# Designing an antibody Fv against a phage associated protein

The target is a phage associated protein, with this sequence: MTITHVYVVQSRETGDFLYPSDTGDVGHTPFINQAGFFFDRNEAIETALEEIGDNFIVFGFLTEM

The starting Fv, numbered sequentially along each chain: VH: QVQLLQSGAELVRPGASVTLSCKASGYSFTRYKIHWVKQTPVRGLDWIGAFKAKDGERASNQKVKGRAILTADKSSSTAYMELRSLTSEDSAVYYCTRGGWPMSPAVWGTGTTVTVSS VL: DVLMTQTPLSLPVSLGGQASISCRSSQSLLDDNGIVDLEWYLQKPGQSPKLLIYKLLLRFSGVPDRFSGSGSGTDFTLKISRVETEDLGVYYCFQNLYDPGTFGGGTKLEIK

Structure prediction before any mutation:
């Protein structure tokens, strides 16, 4: 188990979080416990810009993995 | 939904070349690398290379460098792999996959069987 | 190239039983962000491989919690509890931290 810095992305418009869906698409979920982890802040921002546009929040935090 | 549809089976002679196609749909094609993976019963899965259409970034397995040419057509969202100077060792099923977030090869193509026979 | 060594080659199990598959890498897969960059795939006959676990520990969407990954920077384990018929096939570990990306040789999970 390792304490790791991760990021999640939330749309400010919908309140939904991005997650990697089983169809291979970027999914949206209202539940933070289903949010997909990014391990690189720039990747989180780039993905948010592509999937949401400018109106997003990136949350960084530590979690046990 | 993300889909990768690959071209049909190929039967070719030693020394020839073949071009395999991988048509992508359901996502921003140029943003994600397309990886190519070879599968044989003996060696299992072997990564060949990757190409990202947005900026032309590419990488390839050194053992196939120069024989495998990776390209893409942005207008048709299609990735290509040309294999040159084929031998019986190149007989395999070849997959394309999409890399990047969400995760590296979460989406795999349908596979193309290449048979090299004299 | 990073060598990925899987054991066993074949793993017979009873339905409802537990399976444990090992993978070892010739180099540490710990990346610059402190994450072990190791993936597990399942391939059923006639199908393309499907992602089960990524970043050593994370289940891909739709993968049941009876699949779990664990390990260190070089020694990795996939555990499958309560094995079902849908779990049968060949399992591969994979790294793409170092070029070229490399797969393990595969472990066939089958009913005894």
């Amino acid at each position: 188990m390792t304490i790791t810095h991760v990021y999640v992305v939330q749309s400010r418009e919908t309140g939904d979080f991005l997650y990697p869906s089983d169809t291979g698409d970027v999914g949206h979920t209202p539940f933070i416990n289903q949010a997909g982890f990014f391990f690189d802040r720039n990747e989180a921002i780039e993905t948010a810009l592509e999937e949401i546009g400018d109106n997003f929040i990136v949350f960084g935090f530590l979690t046990e993995m | 939904q993300v889909q990768l549809l690959q071209s049909g089976a190929e039967l070719v002679r030693p020394g020839a070349s073949v071009t395999l196609s991988c048509k992508a749909s359901g996502y921003s094609f140029t943003r994600y690398k397309i990886h190519w993976v070879k599968q044989t019963p003996v060696r299992g899965l072997d990564w060949i290379g990757a190409f990202k259409a947005k900026d032309g970034e590419r990488a390839s397995n050194q053992k196939v460098k120069g024989r495998a040419i990776l390209t893409a057509d942005k207008s048709s969202s299609t990735a290509y792999m040309e294999l040159r100077s084929l031998t019986s060792e190149d007989s395999a099923v070849y997959y394309c996959t999409r890399g990047g977030w969400p995760m590296s090869p979460a989406v795999w193509g349908t596979g193309t069987t290449v048979t090299v026979s004299s | 190239d990073v060598l990925m060594t899987q054991t066993p080659l074949s793993l017979p199990v009873s339905l409802g039983g537990q399976a444990s598959i090992s993978c070892r890498s010739s180099q540490s897969l710990l990346d610059d962000n402190g994450i072990v960059d190791l993936e597990w795939y399942l391939q059923k006959p006639g199908q393309s491989p499907k992602l089960l676990i990524y970043k050593l520990l994370l289940r891909f969407s739709g993968v049941p919690d009876r699949f779990s990954g664990s390990g260190s920077g070089t020694d990795f384990t996939l555990k499958i509890s309560r094995v079902e018929t849908e779990d049968l096939g060949v399992y591969y570990c994979f790294q793409n931290l170092y070029d070229p990306g490399t797969f393990g040789g595969g472990t066939k999970l089958e009913i005894k």

All structures here are computed, and each mutant's outcome is inferred from a model's score for the interface, not measured.

1. The first mutant changes heavy tryptophan 101 to methionine and heavy valine 107 to serine, both in CDR-H3. Trp101 packs against target Leu18, Tyr19, Pro20, Val26, Gly36 and Phe38 and hydrogen bonds to the backbone of Phe37, while Val107 grazes target Thr23 and Gly24. Predicted affinity is lower, so the starting design remains the parent. The model cannot place this mutant reliably. Losing a broad aromatic ring from a hydrophobic patch is a plausible cause, though the serine may contribute.

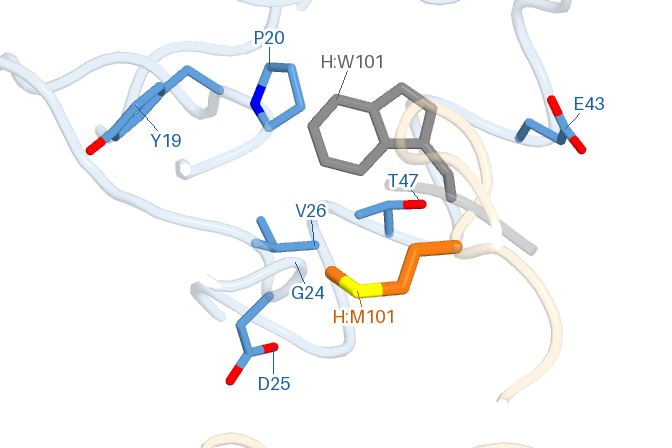
Heavy tryptophan 101 to methionine near target Tyr19, Pro20 and Val26, with the old side chain gray, the new one orange and target residues blue. The close-ups each come from a single predicted structure, whose polar contacts are dashed; a bond that most other predictions lack is treated as absent in the text.

2. Heavy tryptophan 101 to glutamate is paired with heavy arginine 31 to histidine. Trp101 occupies that hydrophobic patch, and Arg31, in CDR-H1, hydrogen bonds to target Thr47 and packs against it and Glu50. The score is about level, and the parent stays. Neither new residue holds a steady contact. Instead the Fv shifts, bringing heavy Pro102 against target Phe38 and Glu43, and heavy Met103 against target Tyr19. The tie probably reflects this different arrangement, and is no evidence that glutamate suits the patch.

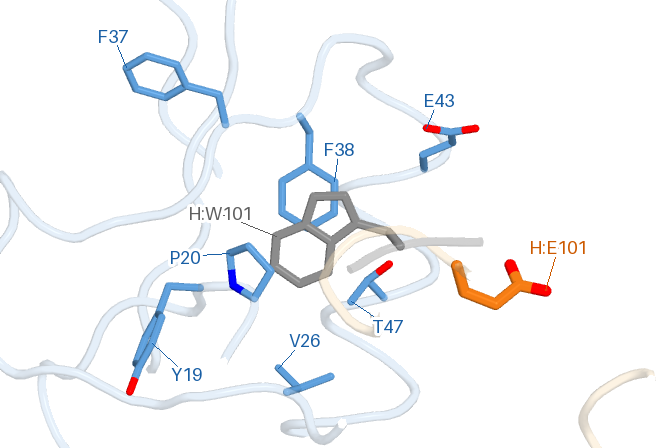
Heavy tryptophan 101 to glutamate, with target Tyr19, Pro20, Val26, Phe37 and Phe38.

3. Next come heavy aspartate 55 to threonine, in CDR-H2, and light isoleucine 35 to valine, in CDR-L1. Asp55 has no stable contact, whereas Ile35 lies against target Thr4 and Phe39. This mutant is superior by the score and becomes the parent. Val35 keeps only Phe39, and Thr55 still makes no steady contact. Heavy Arg98 gains a salt bridge to target Asp25 and a hydrogen bond to the Thr23 backbone, and heavy Trp101 bonds backbone to backbone with target Gly24. Heavy Arg31 loses its bond to target Thr47. A smaller side chain, or one less negative charge near an acidic target, may let the Fv settle differently, but the two effects cannot be separated.

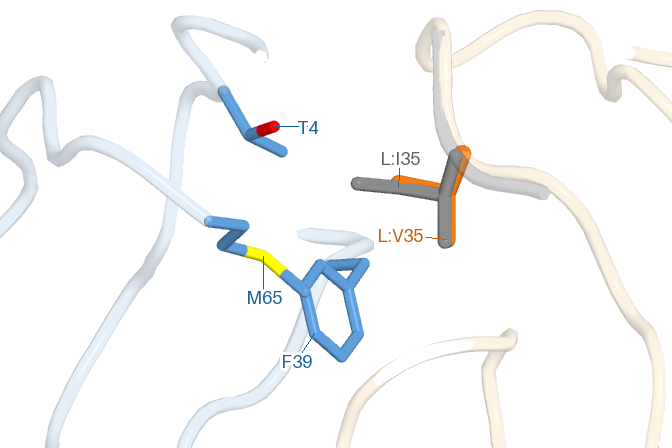
Light isoleucine 35 to valine, beside target Thr4, Phe39 and Met65.

4. Heavy glutamate 57 to aspartate shortens a CDR-H2 side chain that has no lasting contact with the target. Predicted affinity is essentially unchanged, and the parent is kept. Asp57 also stays clear, although heavy Trp101 loses its packing against target Phe37. Keeping the same charge away from the interface seems to matter little.

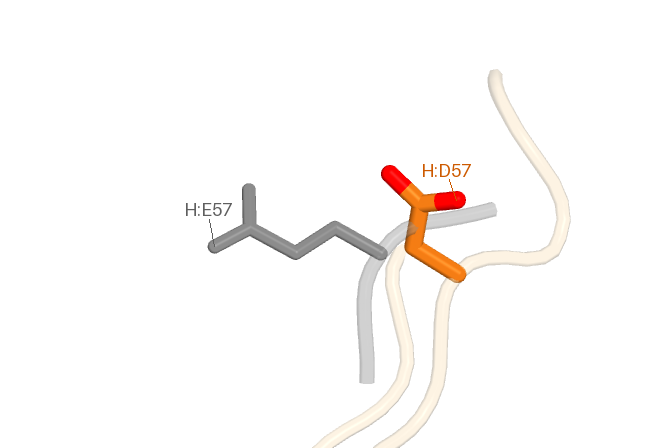
Heavy glutamate 57 to aspartate, with no target residue near enough to draw.

5. This mutant carries light asparagine 33 to arginine and light leucine 58 to lysine. Asn33, in CDR-L1, hydrogen bonds to the backbone of target Phe39, and Leu58, in CDR-L2, packs against target Phe39 and Met65. Predicted affinity is far lower, and both replacements are dropped. No dependable binding arrangement emerges. Long charged side chains probably suit this nonpolar surface poorly, even on a target that is acidic overall, though either one could be responsible.

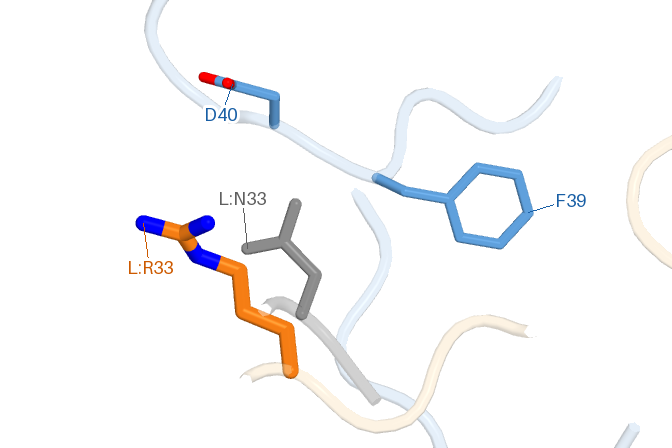
Light asparagine 33 to arginine, overlaid on the parent's pose, with target Phe39 and Asp40.

6. Heavy proline 102 to alanine, in CDR-H3, comes with light leucine 56 to methionine, in CDR-L2. Neither old residue touches the target consistently in the parent. The pair yields higher predicted affinity and is carried forward. The new residues make no steady contacts either, but target Asp25 trades its salt bridge with heavy Arg98 for one with heavy Arg31, and heavy Tyr32 hydrogen bonds to the backbone of target Val26. Removing proline may relax the loop beside Trp101, although the methionine could equally matter.

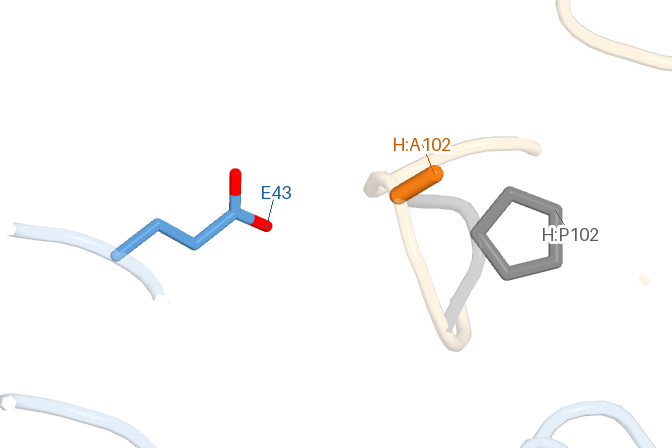
Heavy proline 102 to alanine, with target Glu43.

7. Light asparagine 33 to leucine is made alone. Asn33 packs against target Phe39 and hydrogen bonds to its backbone. By the score the mutant is superior, making it the new parent. Leu33 gives up the hydrogen bond and rests against target Phe39 and Asp40, while heavy Tyr32 loses its bond to target Val26. Nonpolar contact with the phenylalanine appears to be worth more than the polar bond, which also fits the poor showing of the mutant with arginine here.

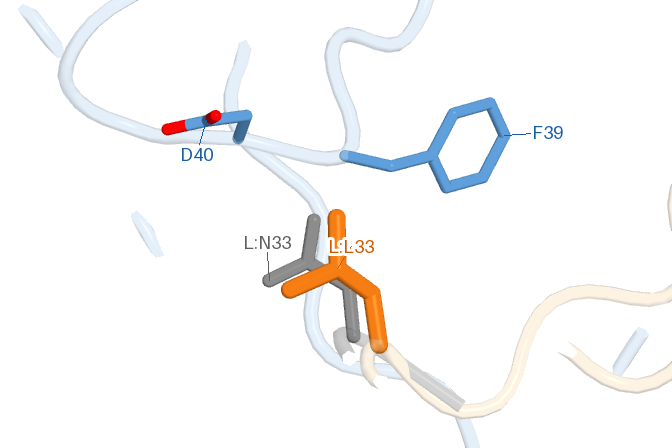
Light asparagine 33 to leucine, next to target Phe39 and Asp40.

8. The replacements here are light valine 35 to glycine and light serine 61 to lysine. Val35 contacts target Phe39, and Ser61, in CDR-L2, sits against target Asp22. The result is far inferior by the score, so the parent stands. The model finds no convincing placement for this Fv. Glycine removes a hydrophobic side chain and loosens the loop, and lysine may be too bulky for its spot despite the nearby acid. Either could explain the loss.

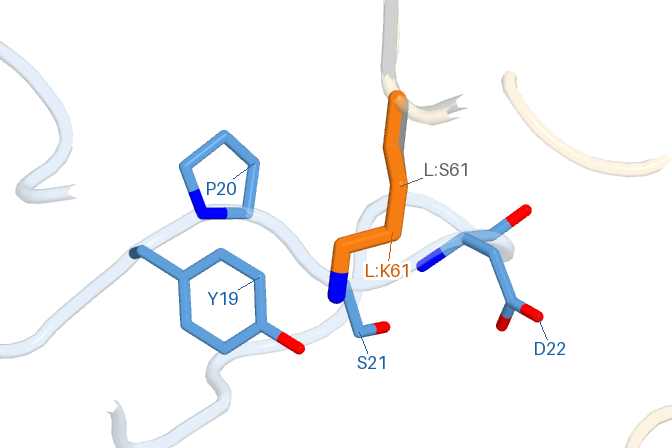
Light serine 61 to lysine, overlaid on the parent's pose, with target Tyr19, Pro20, Ser21 and Asp22.

9. Heavy glycine 100 to leucine adds a side chain in CDR-H3, where Gly100 only brushes target Gly24. Predicted affinity ends up much lower, and the glycine stays. Leu100 packs against target Pro20 and Gly24, and heavy Val2 and Arg98 pick up contacts along the same target segment. However, heavy Arg31 and Tyr32 both lose their hold on target Asp25. The extra bulk probably pushes the interface away from a more valuable set of polar contacts.

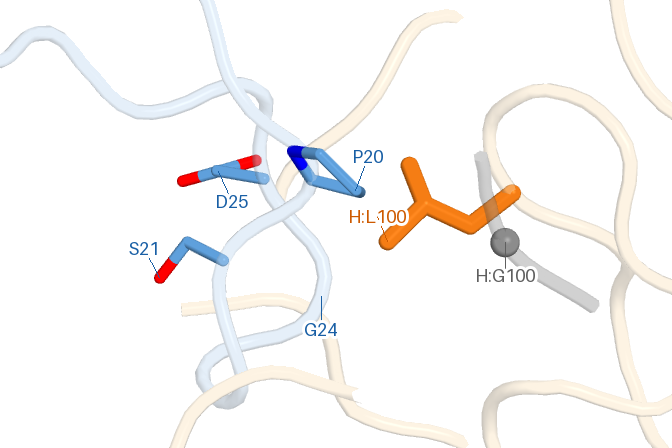
Heavy glycine 100 to leucine, with target Pro20, Ser21, Gly24 and Asp25.

10. Heavy tryptophan 101 to methionine is now tested by itself. Trp101 spans the target patch from Leu18 to Phe38, with hydrogen bonds to the backbones of Gly24 and Phe37. The mutant has far lower predicted affinity and is set aside. Met101 retains much of the packing and the Gly24 bond, but loses target Leu18 and Phe37, while light Leu33 slips off target Phe39. In this pose, a flexible thioether apparently cannot replace the indole's wide face and hydrogen bond donor.

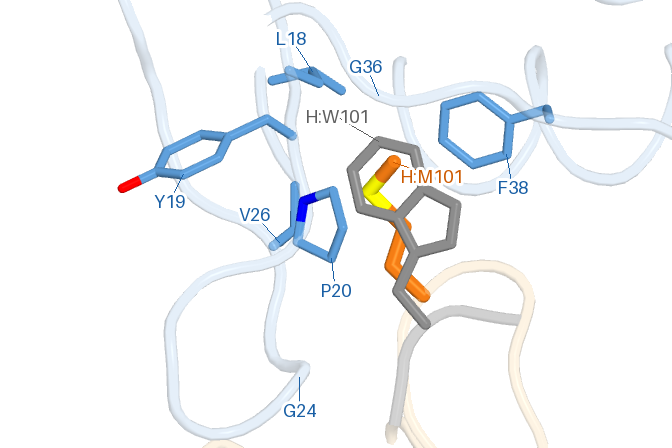
Heavy tryptophan 101 to methionine, among target Leu18, Tyr19, Pro20, Val26 and Phe38.

11. Heavy proline 105 to leucine alters a CDR-H3 residue with no regular target contact. Predicted affinity is higher, and this mutant takes over as parent. Leu105 makes no steady contact either. The backbone of light Gly34 gains a hydrogen bond to target Thr4, and light Leu33 lets go of target Asp40. These small changes do not clearly explain the gain, which may come from the loop's shape or its packing within the Fv.

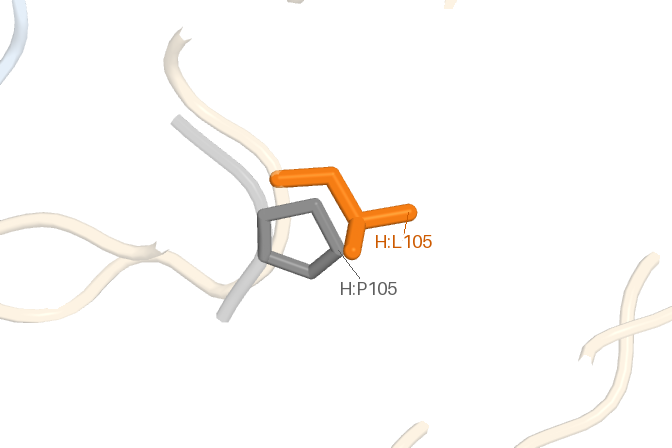
Heavy proline 105 to leucine, with no target residue within drawing range.

12. Heavy glycine 100 to leucine and heavy tryptophan 101 to methionine are combined. Gly100 skims target Gly24, and Trp101 covers the hydrophobic patch. The double mutant is far inferior by the score, leaving the parent in place. Leu100 reaches target Pro20, Gly24, Asp25 and Val26, but Met101 lacks tryptophan's hydrogen bonds and its contacts with target Leu18 and Phe37. Heavy Arg31 also loses its salt bridges to target Asp25 and Glu50. Moving bulk from one position to its neighbor does not seem to restore the fit.

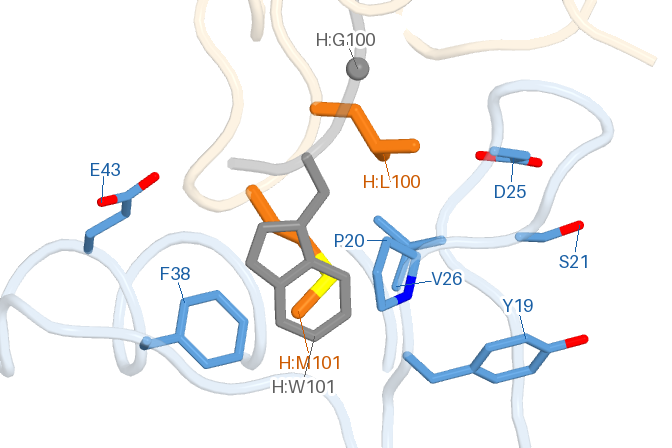
Heavy glycine 100 to leucine and tryptophan 101 to methionine, with target Tyr19, Pro20, Asp25, Val26 and Phe38.

13. Light tyrosine 54 to phenylalanine removes a hydroxyl from a framework residue that makes glancing contact with target Pro20. Predicted affinity comes out lower, so tyrosine is retained. Phe54 has no steady contact, and light Phe60 no longer packs against target Asp22. The hydroxyl may help position CDR-L2, though the contacts offer only thin support for this.

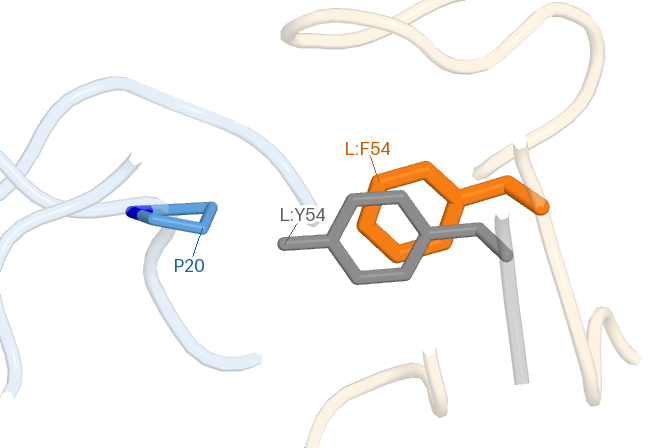
Light tyrosine 54 to phenylalanine, near target Pro20.

14. Two CDR-L2 neighbors change together: light leucine 57 to lysine and light leucine 58 to valine. Both leucines pack against target Met65, and Leu58 also meets target Phe37. The mutant's predicted affinity is much lower, and neither replacement is kept. Lys57 still lies against Met65 and hydrogen bonds to its backbone, but Val58 loses Phe37 and scarcely reaches Met65. Light Gly34 loses its bond to target Thr4, and a new salt bridge from heavy Lys54 to target Glu50 does not compensate. Thinner hydrophobic packing is a likely cause, though neither replacement is isolated.

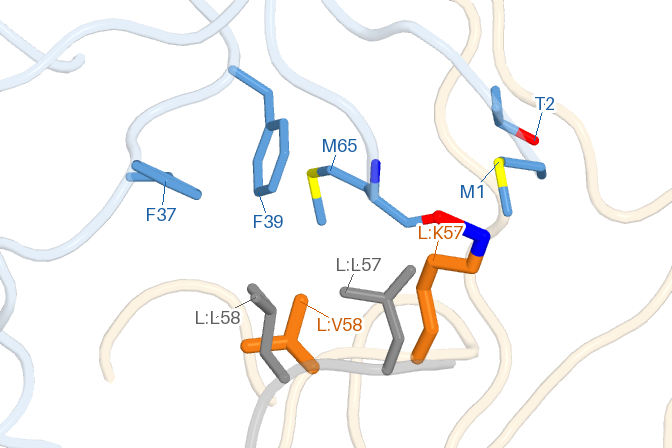
Light leucine 57 to lysine and leucine 58 to valine, with target Phe37, Phe39 and Met65.

15. Heavy tyrosine 32 to arginine accompanies light valine 35 to isoleucine. Tyr32, in CDR-H1, packs against and hydrogen bonds to target Asp25, and Val35 touches target Phe39. The score puts this mutant far below the parent, which continues unchanged. Ile35 keeps Phe39, but Arg32 only grazes target Gly24, Asp25 and Val26. Asp25 switches its salt bridge from heavy Arg31 to Arg98, and light Gly34 loses its bond to target Thr4. Charge alone may be a poor substitute for a well-placed tyrosine, although the larger isoleucine could share the blame.

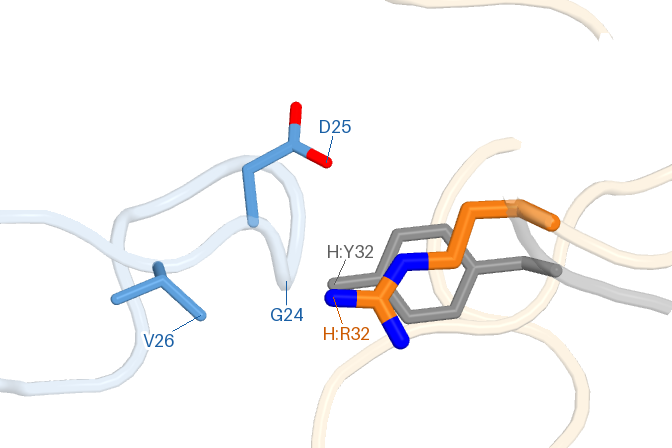
Heavy tyrosine 32 to arginine, with target Gly24, Asp25 and Val26.

16. Heavy glycine 100 to leucine is tried on the parent carrying heavy Leu105, where Gly100 still lightly touches target Gly24. Predicted affinity is again far lower, and the parent is retained. Leu100 packs against target Pro20 and Gly24, while heavy Arg31 and Tyr32 lose their bonds to target Asp25. The repeated pattern suggests that there is too little room here for leucine.

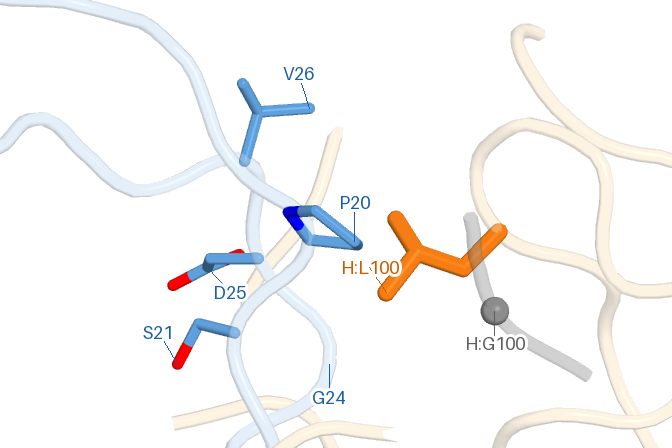
Heavy glycine 100 to leucine, beside target Pro20, Gly24, Asp25 and Val26.

The best design overall is mutant 11, with far higher predicted affinity than the start and a confidently modelled interface. It carries heavy Thr55, Ala102 and Leu105, and light Leu33, Val35 and Met56.

Its sequence is: VH: QVQLLQSGAELVRPGASVTLSCKASGYSFTRYKIHWVKQTPVRGLDWIGAFKAKTGERASNQKVKGRAILTADKSSSTAYMELRSLTSEDSAVYYCTRGGWAMSLAVWGTGTTVTVSS VL: DVLMTQTPLSLPVSLGGQASISCRSSQSLLDDLGVVDLEWYLQKPGQSPKLLIYKMLLRFSGVPDRFSGSGSGTDFTLKISRVETEDLGVYYCFQNLYDPGTFGGGTKLEIK

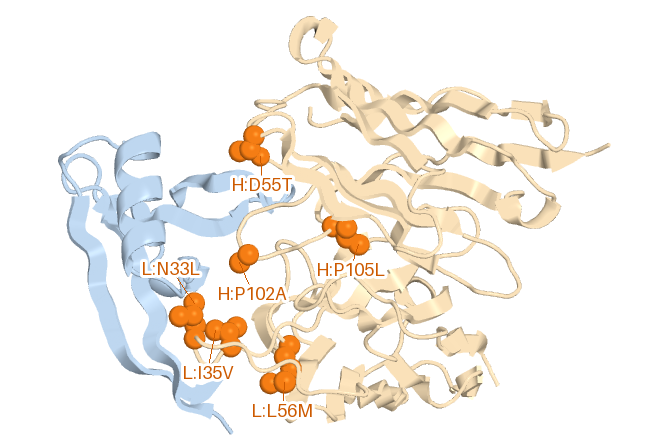
The final complex, with the target pale blue, the Fv pale orange and side chains that differ from the start as orange spheres.

For this target, the predictions favor tryptophan at heavy 101, covering target Leu18, Tyr19, Pro20, Val26 and Gly36 through Phe38, with glycine beside it at heavy 100. They favor heavy Arg31 facing target Asp25, Glu50 and Glu51, and heavy Tyr32 sharing the hold on Asp25. On the light chain, they prefer aliphatic side chains: Leu33 and Val35 against target Phe39, and Leu57 and Leu58 against target Met65, with Leu58 also reaching Phe37. Light Tyr54 is worth keeping, and light Phe60 and Ser61 cover target Asp22. Away from direct contact, leucine is preferred to proline at heavy 105.

The predictions argue against leucine at heavy 100 and methionine at heavy 101. Less certainly, since these changes came in pairs, they discourage arginine at heavy 32 or light 33, lysine at light 57, 58 or 61, and shrinking light Val35 or Leu58.